# A minibinder against plastocyanin, one side chain at a time

The target was plastocyanin from Pentapetalae.

Target sequence: IEVLLGGGDGSLAFVPNDFSIAKGEKIVFKNNAGFPHNVVFDEDEIPSGVDASKISMDENDLLNAAGETYEVALTEAGTYSFYCAPHQGAGMVGKVTVN

Starting binder: SEKFRRERRRYERWKRWWEKFVKEVDSEEVRRKYEELKRLVERIRRGELSEEIRREMRELDREFWELYLKYMEEKRRQ

Backbone model:
């Protein structure tokens, strides 16, 4: 599944920002508009036993150009919350449910 | 409410992210803007989470990005 970082109108959002995937299905976060962006998973809102640092970009690392990607596969079932560190104050957050 | 607590945590996390930028840049302008952010977060901690505060946060986001880009432009020329 592909998730855009920034809407086509320049909005500071993940598109989609709430979706479901199968275990191990790859998520491709693609830098689209309104960059820079990153992808960080909320360590307080991911399944127990999952290491947020292993599935997140470093919060200081940024995708600066259109078309840059960050890919992750999630193997534990549950709900994962994620955000763009620089734009979380503007509401750039998302949720993925792994079945 | 749990939804309120999650939103408050998001703003706290955002403040900490910008704190790193503030410490890296020796700029009174950036420090003054960060003081505004700290004041808003403190109001949220007291339970003042409203649409007005959300609008103020979105405005601060824009203003911080203007300062960030200005700083990166300055740094690039060096």
């Amino acid at each position: 599944i592909e998730v855009l970082l920034g809407g086509g109108d320049g909005s500071l959002a993940f598109v989609p920002n709430d979706f479901s995937i199968a275990k191990g299905e790859k998520i491709v976060f693609k830098n689209n508009a309104g960059f820079p962006h990153n992808v960080v998973f909320d360590e307080d809102e991911i399944p127990s036993g999952v290491d947020a640092s292993k599935i997140s970009m470093d919060e200081n690392d940024l995708l600066n150009a259109a078309g840059e990607t960050y890919e992750v596969a999630l193997t534990e079932a549950g709900t994962y919350s994620f955000y763009c560190a620089p734009h979380q104050g503007a509401g750039m957050v998302g949720k993925v449910t792994v079945n | 409410s749990e939804k309120f607590r999650r939103e408050r945590r998001r703003y706290e996390r955002w403040k900490r992210w910008w704190e790193k930028f503030v410490k890296e840049v020796d700029s009174e302008e950036v420090r003054r803007k960060y003081e505004e952010l700290k004041r808003l977060v403190e109001r949220i901690r007291r339970g003042e989470l409203s649409e007005e505060i959300r609008r103020e946060m979105r405005e601060l986001d824009r203003e911080f990005w203007e300062l960030y880009l200005k700083y990166m432009e300055e740094k690039r020329r060096q």

All structures and binding effects described here were computed rather than measured.

## Helix 1 along the acidic patch and target Q88

The first trial made R9->P in helix 1 of the binder, where the arginine formed salt bridges with target D42, D44 and E45. What followed was weaker predicted binding, so the starting design remained the baseline. Proline found no steady partner, and binder R6 and R13 lost contacts too. Proline lacks the amide hydrogen a helix needs, so a disturbed backbone may have mattered more than the missing charge.

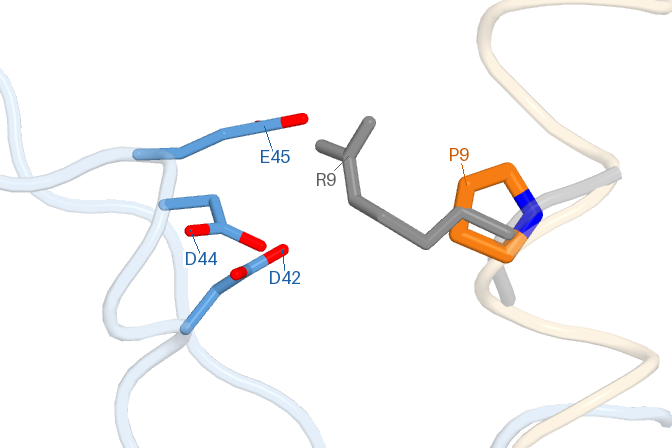
R9->P beside target D42, D44 and E45, with the old side chain gray, the new one orange and target residues blue. These views use one predicted model apiece and draw its polar contacts as dashes; the text follows the consensus of the predictions, so the two can differ.

Next came R10->H, replacing an arginine that lay against target Q88 and hydrogen-bonded to its backbone. Incorporating it reduced the computed affinity. The complex could not be modelled reliably, so I can only suggest that histidine was too short to make that bond.

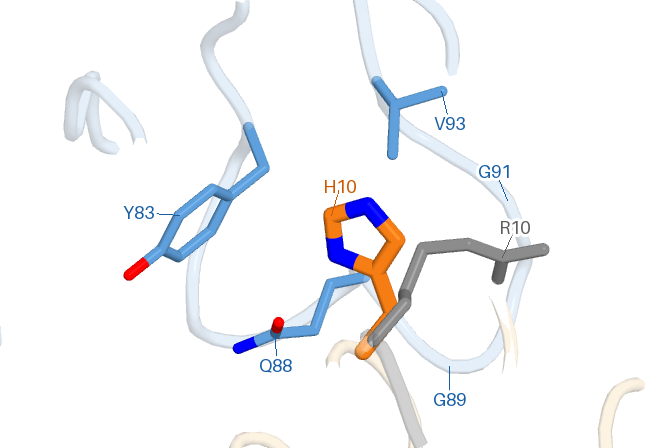
R10->H near target Y83, Q88, G89 and V93.

R10->A took the same arginine away from target Q88, and its modelled effect on binding was detrimental. Alanine only grazed Q88, as one might expect of a methyl group with little reach and no hydrogen-bond donor.

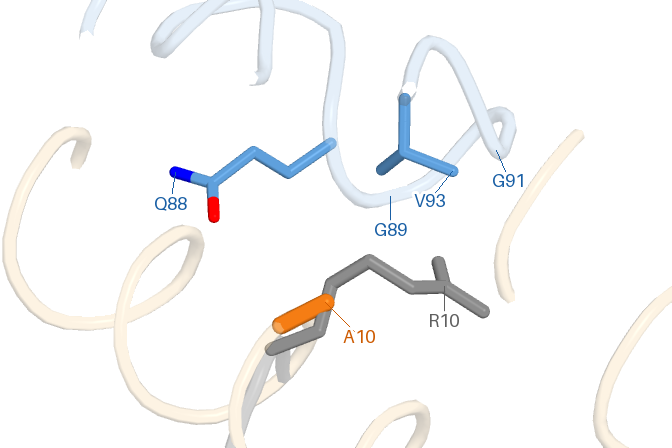
R10->A near target Q88, G89, G91 and V93.

W14->Y exchanged a tryptophan that rested on target Q88 and G89 and hydrogen-bonded to the backbone of P86. In silico, affinity was about level with the baseline, which was retained. Tyrosine lost the hydrogen bond but covered target P86, Q88 and G89. Aromatic coverage of this loop may have been what counted, though new contacts from binder R10 and K20 could also have compensated.

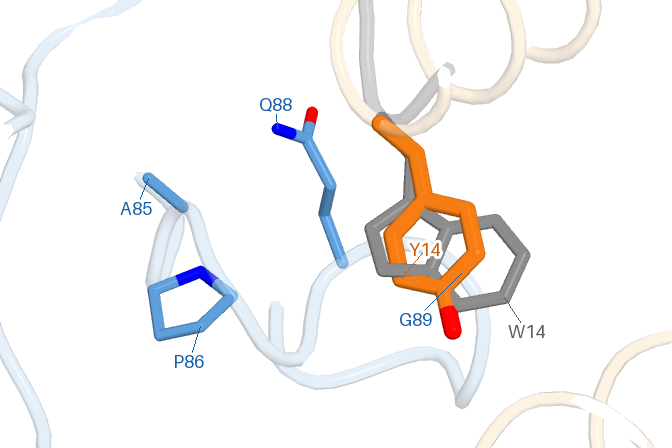
W14->Y with target A85, P86, Q88 and G89.

## Around target A90, Y83 and E59

On helix 3, D61->K reversed the charge of a binder residue sitting against target A90. The result was a large loss of predicted binding, with no trustworthy placement of the binder. A long, positive side chain probably fitted poorly where a compact acid had been.

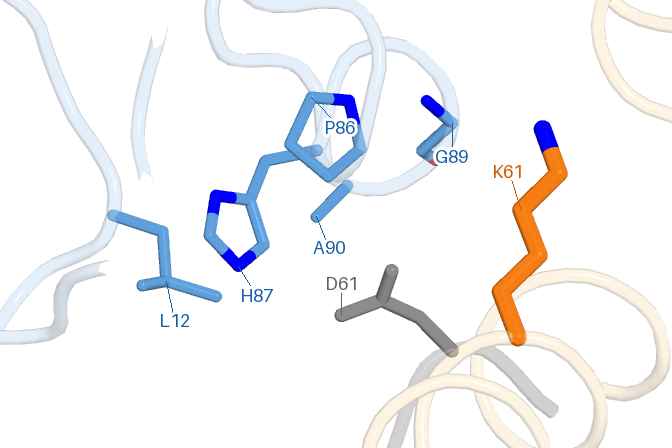
D61->K among target L12, H87, G89 and A90.

Back on helix 1, R13->M replaced an arginine that formed a salt bridge with target D42 and both packed against and hydrogen-bonded to Y83 and Q88. Methionine sharply reduced the expected affinity. The binding geometry was uncertain, but a flexible nonpolar chain presumably could not stand in for the charge and donors of a guanidinium group.

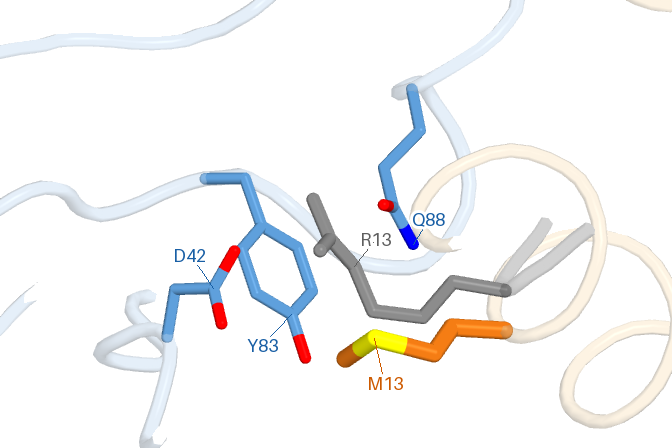
R13->M beside target D42, Y83 and Q88.

K20->W removed the binder lysine that paired with target E59. Its computed effect on binding was unfavorable. The tryptophan settled against target N60, while binder W65 lost its hydrogen bond to the backbone of target P86. The added packing apparently did not repay the lost polar interactions.

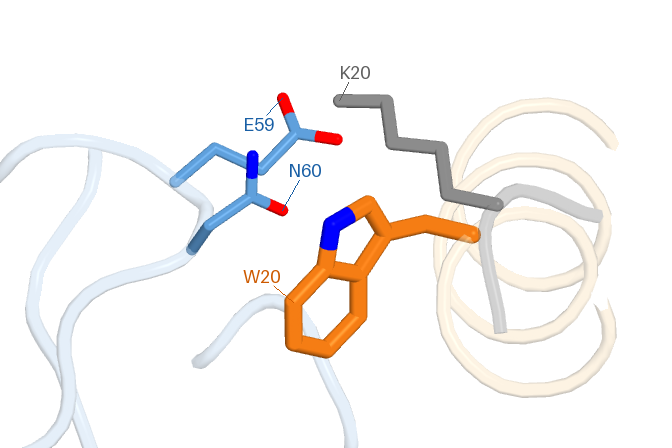
K20->W next to target E59 and N60.

R13->Q put a neutral amide in place of the arginine linking target D42, Y83 and Q88. Modelled affinity fell far below the baseline, and no dependable arrangement of the complex emerged. Glutamine can donate hydrogen bonds, so polarity without arginine's length and charge seemed insufficient.

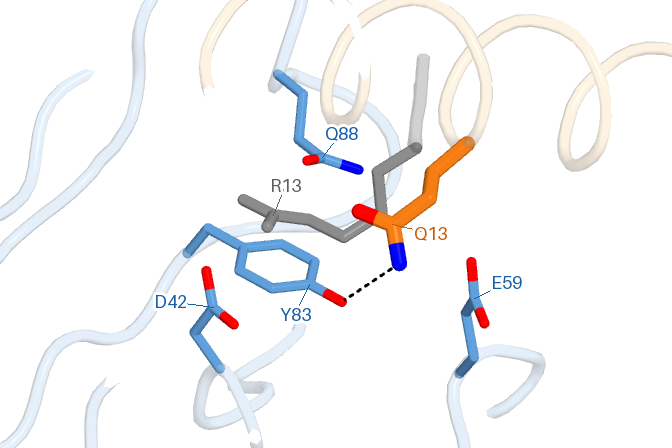
R13->Q with target D42, E59, Y83 and Q88.

## Helix 3 beside target L12

R62->Y changed a binder residue that had no persistent contact with the target. Predicted binding strengthened, and this variant became the baseline. The tyrosine lay against target L12, while neighboring binder D61 gained packing with target H87 and a hydrogen bond to the backbone of G89. Binder K20 also picked up a hydrogen bond to target N60. The ring probably helped by covering a hydrophobic side chain and seating helix 3 more snugly.

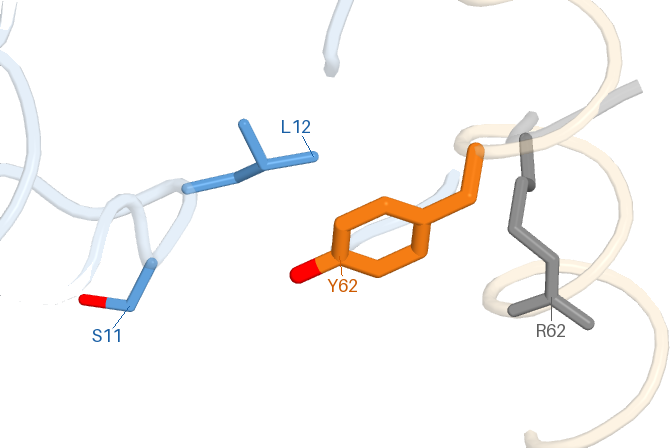
R62->Y beside target S11 and L12.

D61->H replaced an aspartate that now touched target H87, G89 and A90 and hydrogen-bonded to the backbone at G89 and A90. Introducing histidine cut the computed affinity severely. The ring contacted target L12, H87 and A90, but the hydrogen bonds were gone, and binder R58 came off target A90. Together with the lysine result, this suggested a site suited to a small acceptor facing backbone amides.

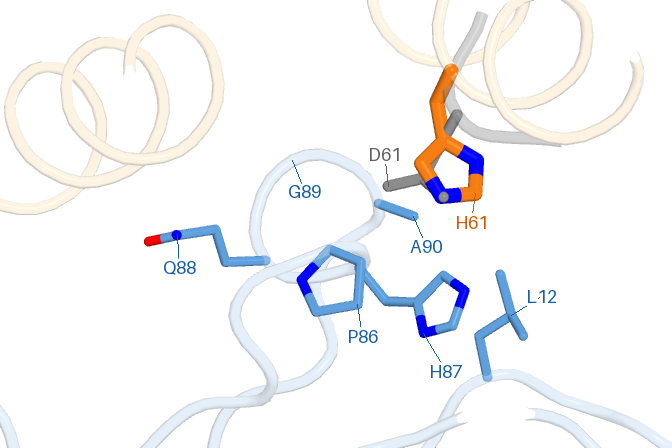
D61->H among target L12, H87, G89 and A90.

## Helix 1 from target D42 to G89

R10->L placed a branched hydrocarbon where arginine had packed against target Q88 and bonded to its backbone. The predicted effect on binding was harmful. Leucine preserved the packing but lacked the hydrogen bond. Since histidine and alanine had also fallen short, the position appeared to need a donor on a long side chain.

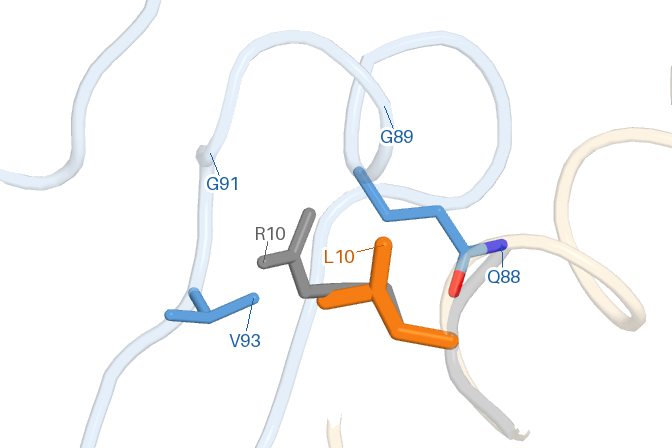
R10->L near target Q88, G89, G91 and V93.

R13->L again changed the arginine that engaged target D42, Y83 and Q88. In the model, affinity declined steeply relative to the baseline. Leucine kept only the contact with target Y83, and binder R10 exchanged its hold on target Q88 for packing against V93. I suspect R13 also helped keep the adjacent helical turn in position.

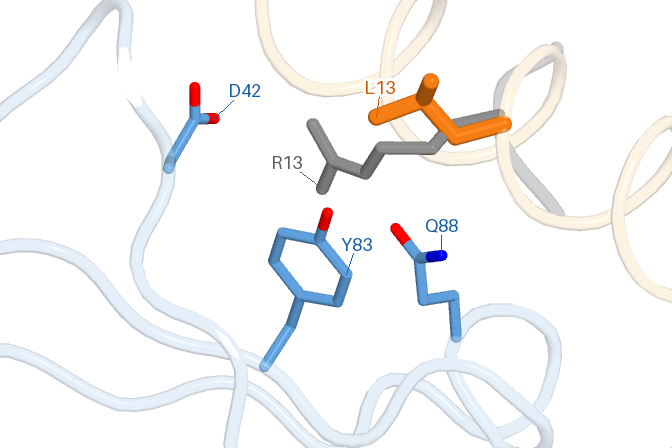
R13->L beside target D42, Y83 and Q88.

R9->Y swapped out the arginine that bridged to target D42, D44 and E45. Little net change in predicted binding followed, and the baseline kept its arginine. Tyrosine merely brushed target D44, so these salt bridges seemed dispensable, perhaps because surface ion pairs gain little over being solvated. That supported reading the earlier proline result as a backbone problem.

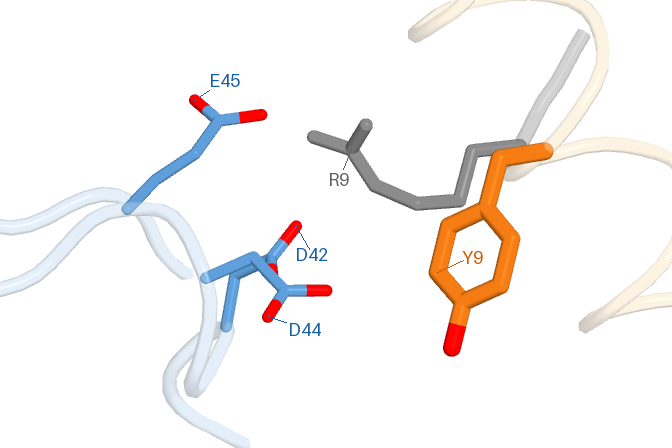
R9->Y beside target D42, D44 and E45.

W14->I removed the indole that covered target P86, Q88 and G89 and bonded to the P86 backbone. Isoleucine greatly lowered the expected affinity, and the binder's position could not be assigned with confidence. As tyrosine had been tolerated without that hydrogen bond, the likelier loss was the broad, flat ring, which can lie close against a glycine-containing loop.

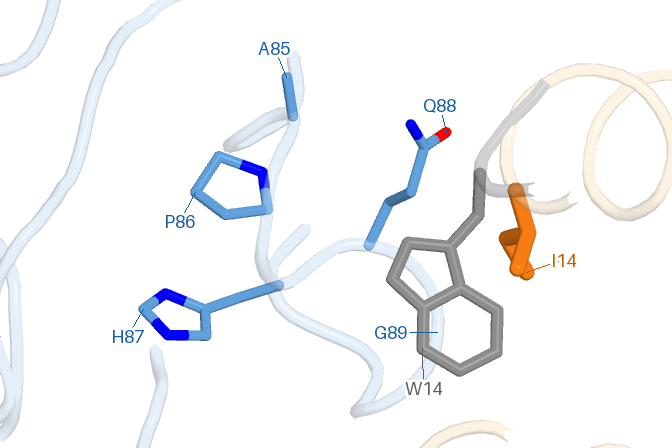
W14->I with target P86, H87, Q88 and G89.

## Helix 3 across target F35 and P36

W65->A trimmed a binder tryptophan that lay against target P36, P86 and H87. The effect on modelled binding was favorable, and the substitution joined Y62 in the baseline. Alanine touched target F35, and other binder residues gained contacts: W17 with target L62, W18 with target P86, and Y62 with target S11. The bulky indole may have been propping the surfaces apart, so that removing it let its neighbors close in.

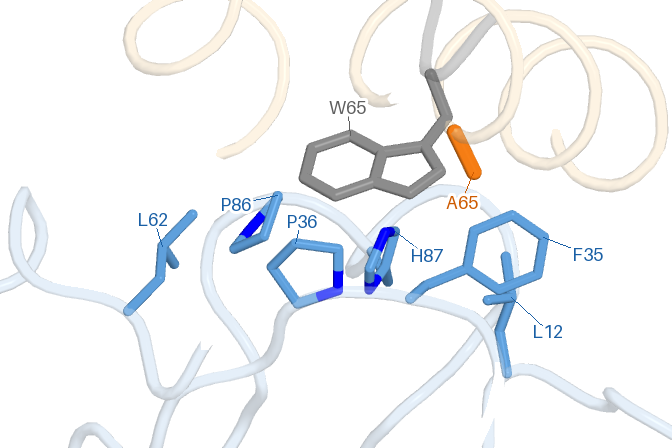
W65->A among target F35, P36, P86 and H87.

L69->H altered a leucine resting on target F35 and P36. Computed affinity dropped below that of the new baseline. Histidine made no lasting contact, and binder E66 also lost touch with target F35. A polar ring was probably a poor match for this nonpolar surface, which offered little to replace its hydrogen bonds with water.

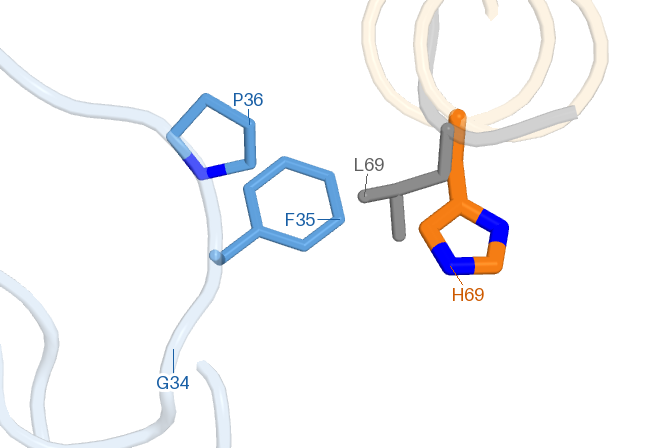
L69->H next to target G34, F35 and P36.

Y68->L replaced a tyrosine in contact with target P36 and L62. This brought a gain in predicted binding, and it was carried forward with Y62 and A65. Leucine kept those partners and added target P86, while binder M72 reached target P36 and N64. Some helix 1 contacts lapsed, including the hydrogen bond from binder R13 to target Y83. The smaller side chain seemingly let this end of helix 3 fit well enough to outweigh them.

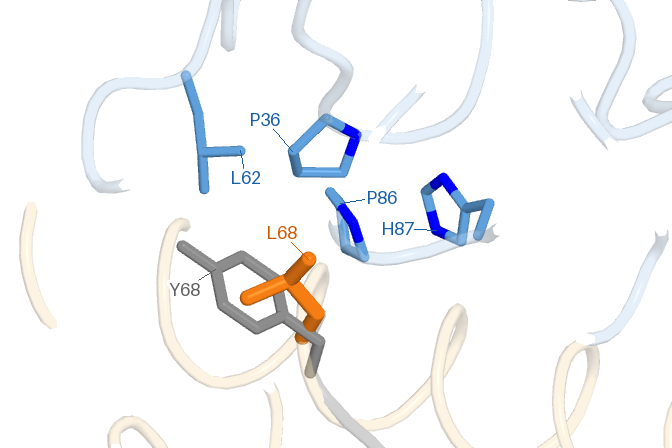
Y68->L with target P36, L62, P86 and H87.

## A binder loop and the site at target Y83

S27->D added a negative charge in a binder loop, where serine had no regular partner on the target. It left the expected affinity essentially unaltered and was not adopted. Aspartate likewise stayed clear of the target. Binder W18 and A65 gained contacts with target P86 and H87, respectively, but nothing directly linked those shifts to the loop.

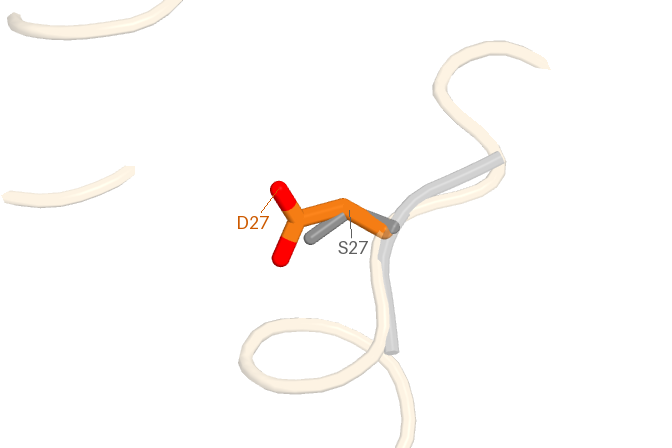
S27->D, with no target residue near enough to be drawn.

R13->N shortened the residue that still formed a salt bridge with target D42, lay against Y83 and Q88, and hydrogen-bonded to Q88. Its effect on predicted binding was detrimental, so the arginine stayed. Asparagine scarcely reached target Q88, again pointing to a need for length and charge. The penalty was milder than for earlier replacements here, possibly because the remodelled helix 3 bore more of the load, though the differing baselines left that uncertain.

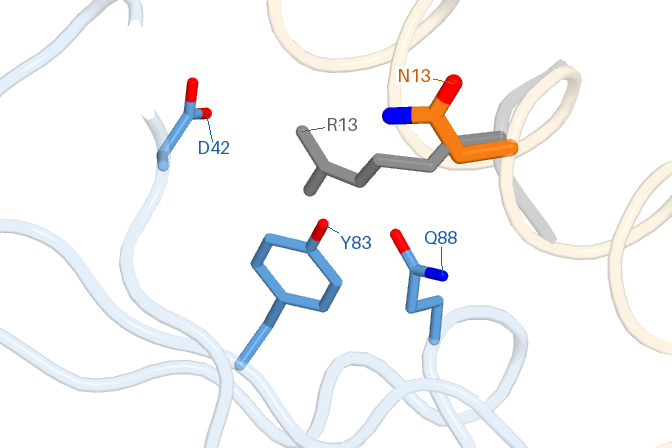
R13->N beside target D42, Y83 and Q88.

## The interface as a whole

The best design carried R62->Y/W65->A/Y68->L. It was predicted to bind far better than the starting design, and its interface was modelled with confidence.

Final binder: SEKFRRERRRYERWKRWWEKFVKEVDSEEVRRKYEELKRLVERIRRGELSEEIRREMRELDYEFAELLLKYMEEKRRQ

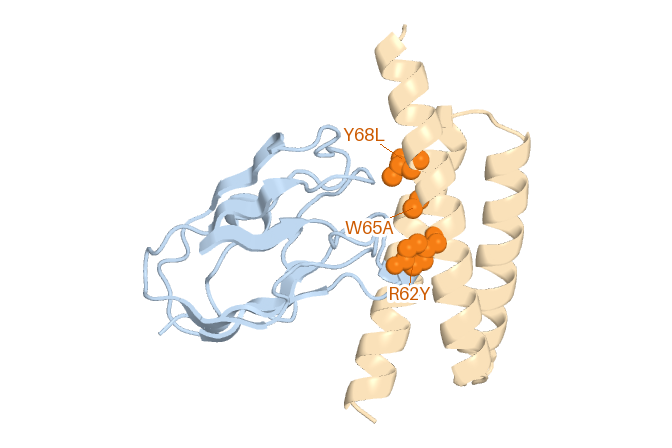
The final complex, with the target pale blue, the binder pale orange and the side chains that differ from the start as orange spheres.

On helix 1, the predictions favor long, positive side chains alongside aromatic ones. Binder position 13 calls for arginine to engage target D42, Y83 and Q88, and position 10 for arginine to reach the backbone of target Q88. Position 14 needs an aromatic ring over target P86 to G89, with tryptophan and tyrosine about equal, and lysine suits position 20 opposite target E59. The charge at position 9 appears optional. Binder W17 and W18 also contacted target P86 in the final model, but neither was varied.

On helix 3, the predictions favor aspartate at 61 against the backbone of target G89 and A90, surrounded by hydrophobic packing of the appropriate size. That means tyrosine at 62 over target S11 and L12, a small alanine at 65, and leucines at 68 and 69 on the surface formed by target F35, P36, L62 and P86.

They argue against proline at binder position 9, shorter or neutral replacements for R10 and R13, isoleucine at 14, tryptophan at 20, lysine or histidine at 61, and a polar ring at 69. Bulk deserves caution too: an aromatic ring improved predicted binding where it made a new contact at 62, whereas smaller side chains did better at 65 and 68.